# Mutating a nanobody against a TOBE domain-containing protein

The target is a TOBE domain-containing protein from Flammeovirga.

Target sequence: MNRFTGIITRIDGQQNIHQLSIQLNDVSFRALIIDHEINPINFSVGDKVGVIFKDSEVFMGKDHIEHISIQNQVSGVIKNIEIGDVLSRVFLETSIGMVSSLISSSSVKRLDFKKGEKACAFIKTNEIILEKI

Starting nanobody, numbered sequentially along the chain: QVQLQESGGGLVQAGGSLRLSCAASRSLSNDYLMNWYRQPPGMQRELVATIIQEGVTWYADSVKGRFTISRDRARNTVYLQMNSLKPEDTGVYYCNAKDTRDTPSRGPNYWGQGTQVTVSS

All structures and outcomes here are computed, not measured, and real binding may differ.

## D31->H and D102->S

Could D31->H with D102->S strengthen binding to the target?

Prediction: No, it likely weakens binding. In the parent, the best design so far, D31 of CDR1 forms a salt bridge with target R10, while D102 of CDR3 only grazes target R30. The variant has no reliable modelled pose. Losing the charge pair may contribute, but the two mutations cannot be separated. The parent stays.

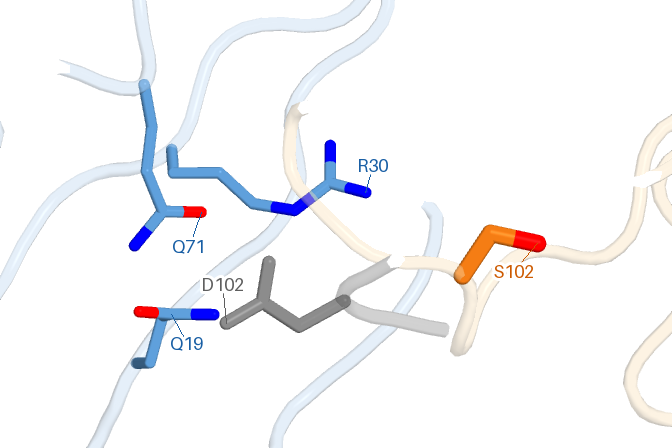
D102->S on the parent's pose, with the old side chain gray, the new one orange and target Q19, R30 and Q71 blue. The close-ups each come from a single predicted structure, whose polar contacts are dashed; only those that persist from model to model count as bonds in the text.

## L33->A and P104->G

Do L33->A and P104->G improve binding?

Prediction: Yes, and both carry forward. In CDR1, L33 rests against target T9, whereas alanine only brushes T9 and Q23. In CDR3, P104 has no consistent contact, while glycine lightly touches target S28 and Q71. Binder T100 gains contact with target T9. Perhaps a smaller side chain and a freer backbone let CDR3 settle closer.

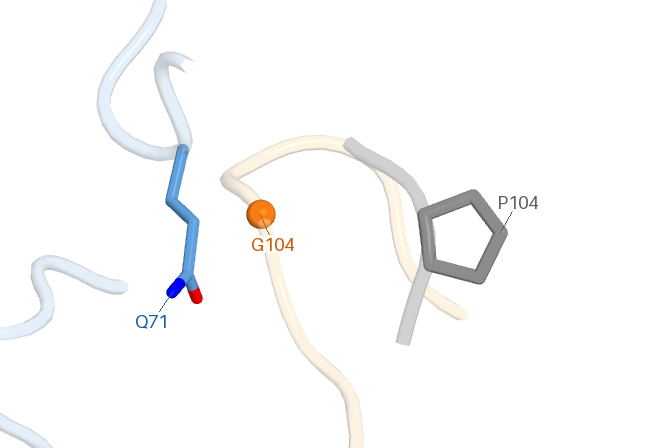
P104->G beside target Q71, on the variant's pose.

## D31->N and S105->K

Does D31->N with S105->K help, hurt or make no difference?

Prediction: It hurts badly, and the parent stays. The variant cannot be placed reliably on the target. Asparagine lacks the charge that pairs D31 with target R10, and lysine puts a long, charged chain where CDR3's S105 skims target V27, Q73 and V74. Either could be responsible.

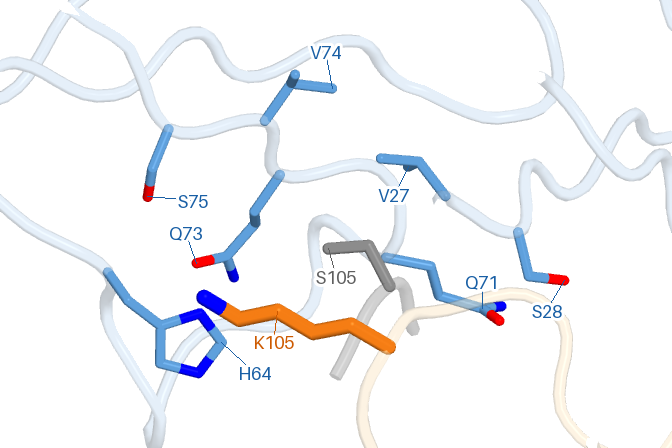
S105->K on the parent's pose, near target V27, Q73, V74 and S75.

## K98->L and T103->A

Is the K98->L, T103->A variant a better binder than the parent?

Prediction: Yes, it is the better binder and becomes the parent. K98 of CDR3 hardly reaches target Q23 and S28, but leucine packs against Q23 and D26, plausibly because an uncharged chain is easier to bury. Binder position 103 keeps its contact with target Q71, and V56 of CDR2 now meets target V45.

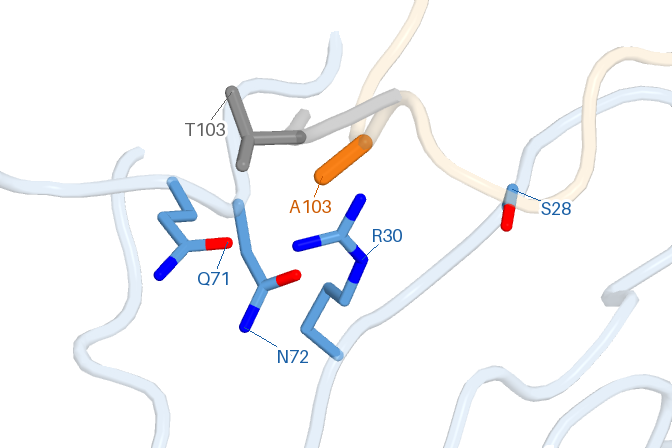
T103->A on the variant's pose, near target S28, R30, Q71 and N72.

## T100->V and A103->S

Could T100->V with A103->S raise affinity?

Prediction: No, it likely lowers it, so neither is kept. Like threonine, valine at binder position 100 lies against target T9 and R10 and makes a backbone hydrogen bond to S21. Serine at 103 trades packing on target Q71 for packing on F29 and R30, plus a hydrogen bond to the Q71 backbone. These contacts do not explain the loss.

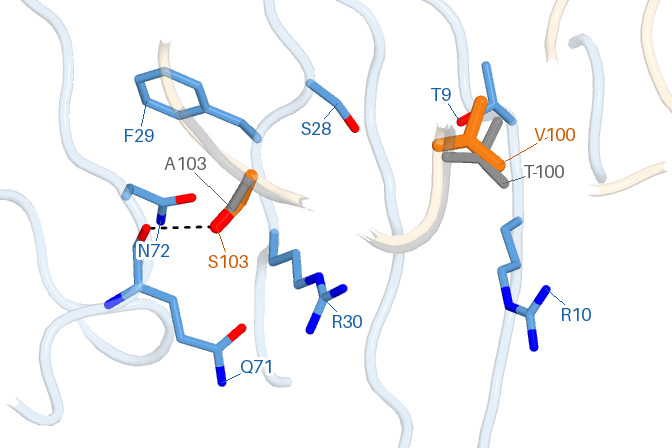
T100->V and A103->S among target T9, R10, F29, R30 and Q71.

## V56->I and W58->I

Do V56->I and W58->I improve binding?

Prediction: Yes, and the pair is adopted. Both CDR2 positions keep their partners, 56 on target V45 and 58 on target I7, while binder A103 gains contact with target R30. Isoleucines may fit this hydrophobic patch more snugly, though neither mutation can be credited alone.

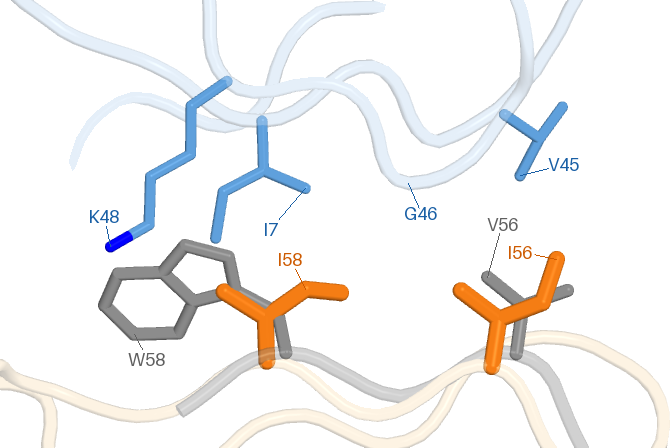
V56->I and W58->I beside target I7, V45, G46 and K48.

## L98->S and G104->T

Is L98->S with G104->T helpful, harmful or neutral?

Prediction: Very harmful, and the parent stands. Binder L98 packs against target Q23, and G104 shares a backbone hydrogen bond with target S28. The variant finds no dependable pose. Serine may be too small to replace leucine, and branched threonine may crowd the backbone pairing.

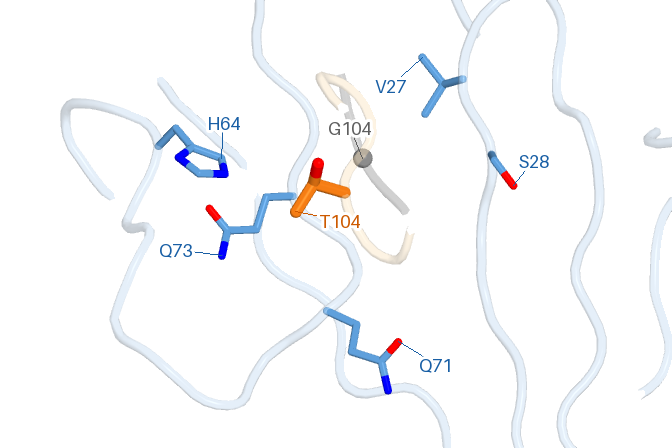
G104->T on the parent's pose, near target V27, S28, Q71 and Q73.

## I56->L and L98->Y

Does the I56->L, L98->Y variant bind better than the parent?

Prediction: No, it is a much poorer binder and is dropped. Leucine at binder position 56 still meets target V45, but tyrosine at 98 lies against target S28 instead of Q23. Binder D102 gains a backbone hydrogen bond to target R30, while I52 loses target T9. The bulky ring may be shifting the interface.

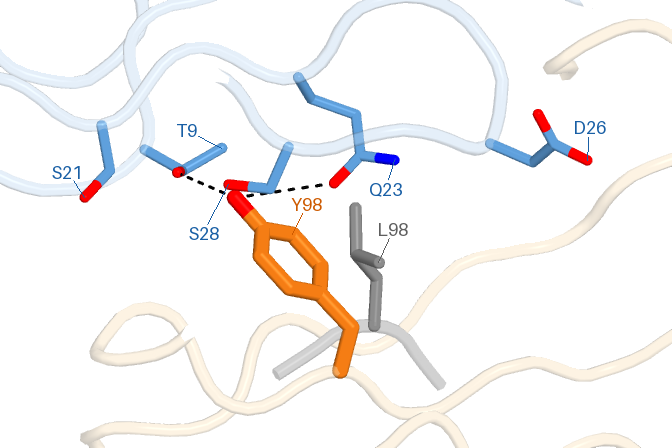
L98->Y among target T9, S21, Q23, D26 and S28.

## D102->G

Could D102->G strengthen binding?

Prediction: Yes, it likely does, and this variant is the new parent. Binder position 102 hydrogen-bonds to target S28 through its backbone, which needs no side chain. With glycine there, binder L98 adds contacts with target D26 and S28, and S105 with target V74, although A103 loses target R30. Extra flexibility probably helps CDR3 lie along the target's strands.

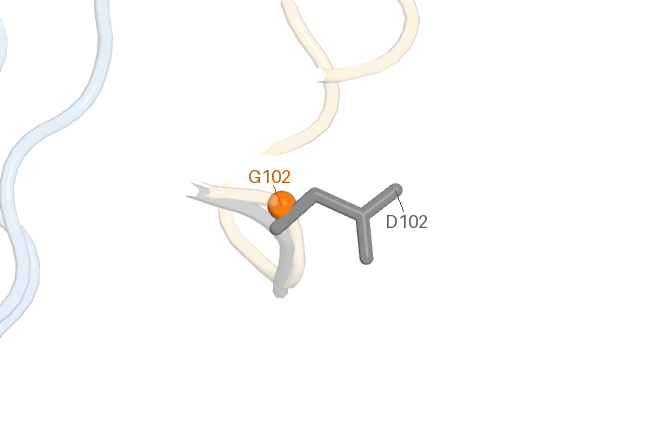
D102->G, with no target residue close enough to be drawn.

## D31->E and A103->G

Do D31->E and A103->G improve binding?

Prediction: No, they make it much worse, and neither is kept. Glutamate preserves the salt bridge to target R10, so that charge pair is not enough by itself. Glycine at binder position 103 swaps packing on target Q71 for a backbone hydrogen bond with Q73, and binder S105 stops packing on target V74 and S75. Alanine's methyl group may help position the loop, though the longer acid could also cost something.

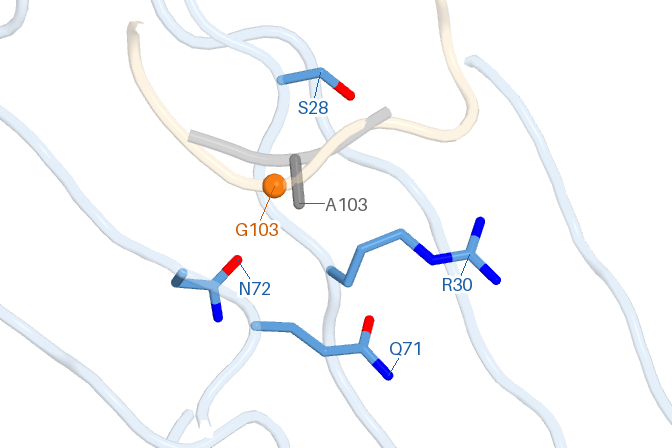
A103->G near target S28, R30, Q71 and N72.

## I52->T and L98->S

Does I52->T with L98->S help, hurt or change nothing?

Prediction: It hurts greatly, so the parent remains. I52 of CDR2 packs against target T9 and V45, and binder L98 against target Q23, D26 and S28. With both made smaller and polar, no trustworthy pose emerges, plausibly because two nonpolar anchors go at once.

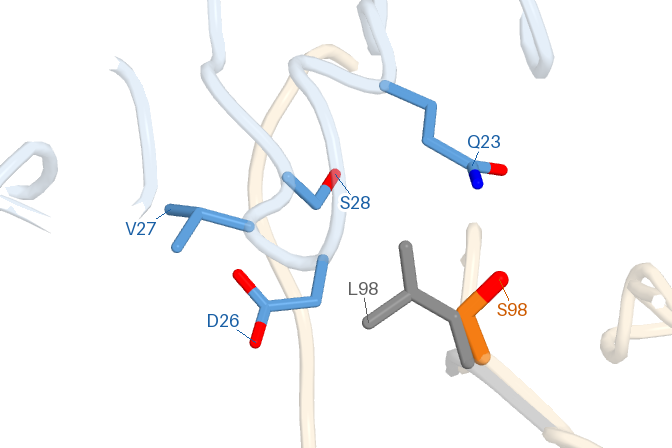
L98->S on the parent's pose, near target Q23, D26, V27 and S28.

## Y59->D and S105->L

Is the Y59->D, S105->L variant a better binder than the parent?

Prediction: No, it is far poorer and is set aside. Y59 of CDR2 makes a backbone hydrogen bond to target K48, but aspartate holds no lasting contact, and neighboring I58 loses target G46. Leucine at binder position 105 keeps the backbone pairing with target Q73 and the packing on S75, but loses V74 and serine's hydrogen bond to the S75 backbone. Binder A103 regains target R30, yet both ends of the interface appear to loosen.

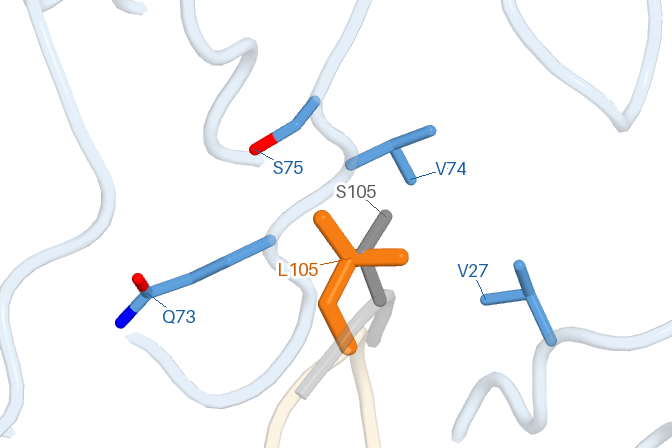
S105->L beside target V27, Q73, V74 and S75.

## I52->N

Could I52->N raise affinity?

Prediction: No, it likely lowers it sharply, and isoleucine stays. This mutation alone leaves the binder without a convincing pose. A polar amide is probably a poor substitute for the hydrocarbon that spans target T9 and V45, which also fits the earlier result with threonine.

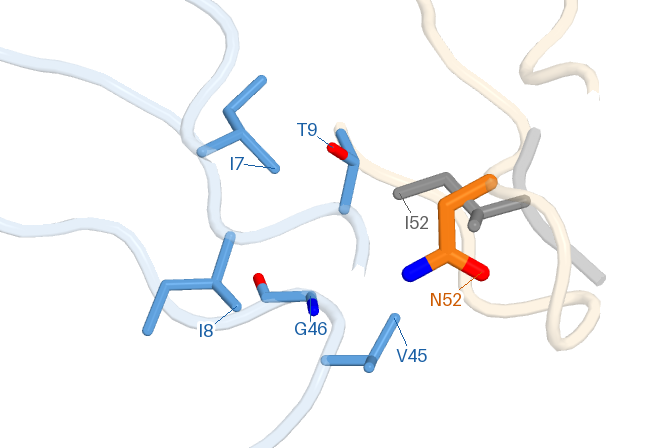
I52->N on the parent's pose, near target I7, T9, V45 and G46.

## T100->V and G102->L

Do T100->V and G102->L improve binding?

Prediction: No, binding is much worse, and the parent is retained. Valine keeps threonine's contacts with target T9, R10 and S21 but loses the backbone hydrogen bond to R30. Leucine at 102 gives up glycine's bond to target S28 and merely brushes S28 and R30. Binder R101 picks up target R30 and I58 reaches target K48, but framework Y37 loses target Q23 and D26, and L98 loses S28. A reshaped CDR3 may be tilting the whole binder.

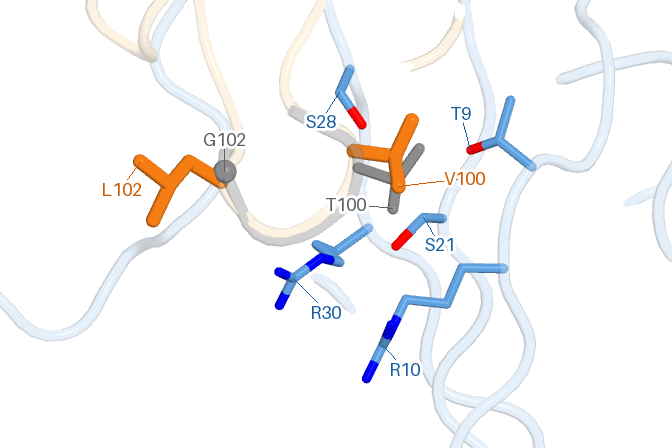
T100->V and G102->L among target T9, R10, S21, S28 and R30.

## D99->R

Is D99->R helpful, harmful or neutral?

Prediction: Very harmful, so aspartate stays. D99 of CDR3 only grazes target S28, yet the variant has no credible pose. Direct contacts do not explain this. Aspartate may support the loop's shape, or added positive charge may be unwelcome on a face bearing target R10 and R30.

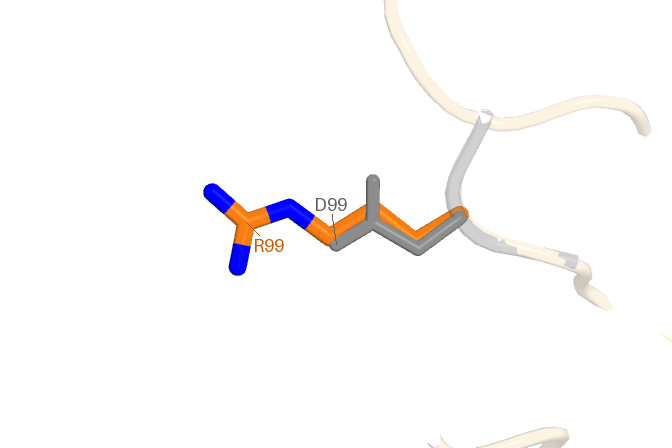
D99->R on the parent's pose, with no target residue close enough to be drawn.

## T50->S and A103->L

Does the T50->S, A103->L variant bind better than the parent?

Prediction: No, it is a far poorer binder and is discarded. T50 of CDR2 lightly touches target I7 and Q23, and serine reaches only Q23. Leucine at binder position 103 packs against target R30 as well as Q71, and G102 gains a backbone hydrogen bond to R30. However, binder L98 loses target D26 and S105 loses target V74, suggesting that local gains come at the expense of the wider fit.

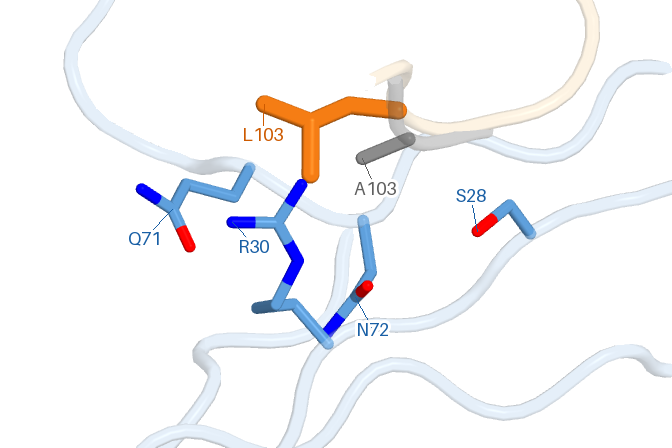
A103->L near target S28, R30, Q71 and N72.

## What this target wants

The best design carries L33->A, V56->I, W58->I, K98->L, D102->G, T103->A and P104->G. It has a confidently modelled interface and is predicted to bind far better than the starting nanobody.

Final sequence: QVQLQESGGGLVQAGGSLRLSCAASRSLSNDYAMNWYRQPPGMQRELVATIIQEGITIYADSVKGRFTISRDRARNTVYLQMNSLKPEDTGVYYCNALDTRGAGSRGPNYWGQGTQVTVSS

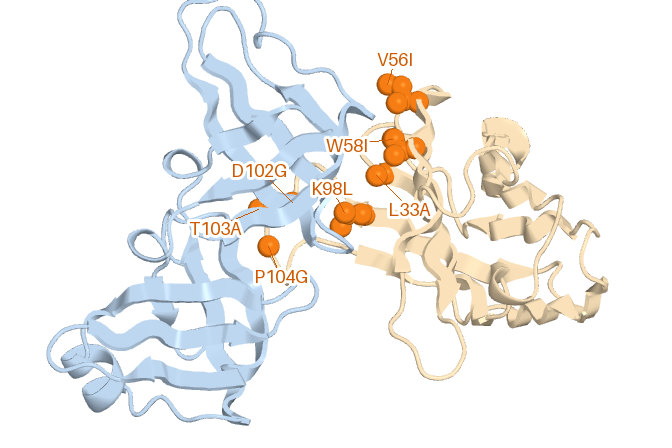
The final complex, with the target pale blue, the binder pale orange and side chains that differ from the start as orange spheres.

The predictions favor branched hydrophobic side chains at binder positions 52, 56 and 58, covering target I7, T9 and V45, and leucine at 98 against target Q23, D26 and S28. Around these, binder D31 pairs with target R10, N35 and Y37 hydrogen-bond to target Q23, and Y59 reaches target K48 through its backbone.

In CDR3, they favor T100 against target T9 and R10, followed by small residues at 102 to 105. The binder's two glycines make backbone hydrogen bonds to target S28, A103 rests on target Q71, and S105 bonds to the backbone of target Q73 and S75.

The clearest changes to avoid are asparagine at binder position 52 and arginine at 99, each predicted to be damaging on its own. Replacing D31, putting serine or tyrosine at 98, and adding bulk at 102 to 105 also look unfavorable, though that evidence comes only from paired mutations.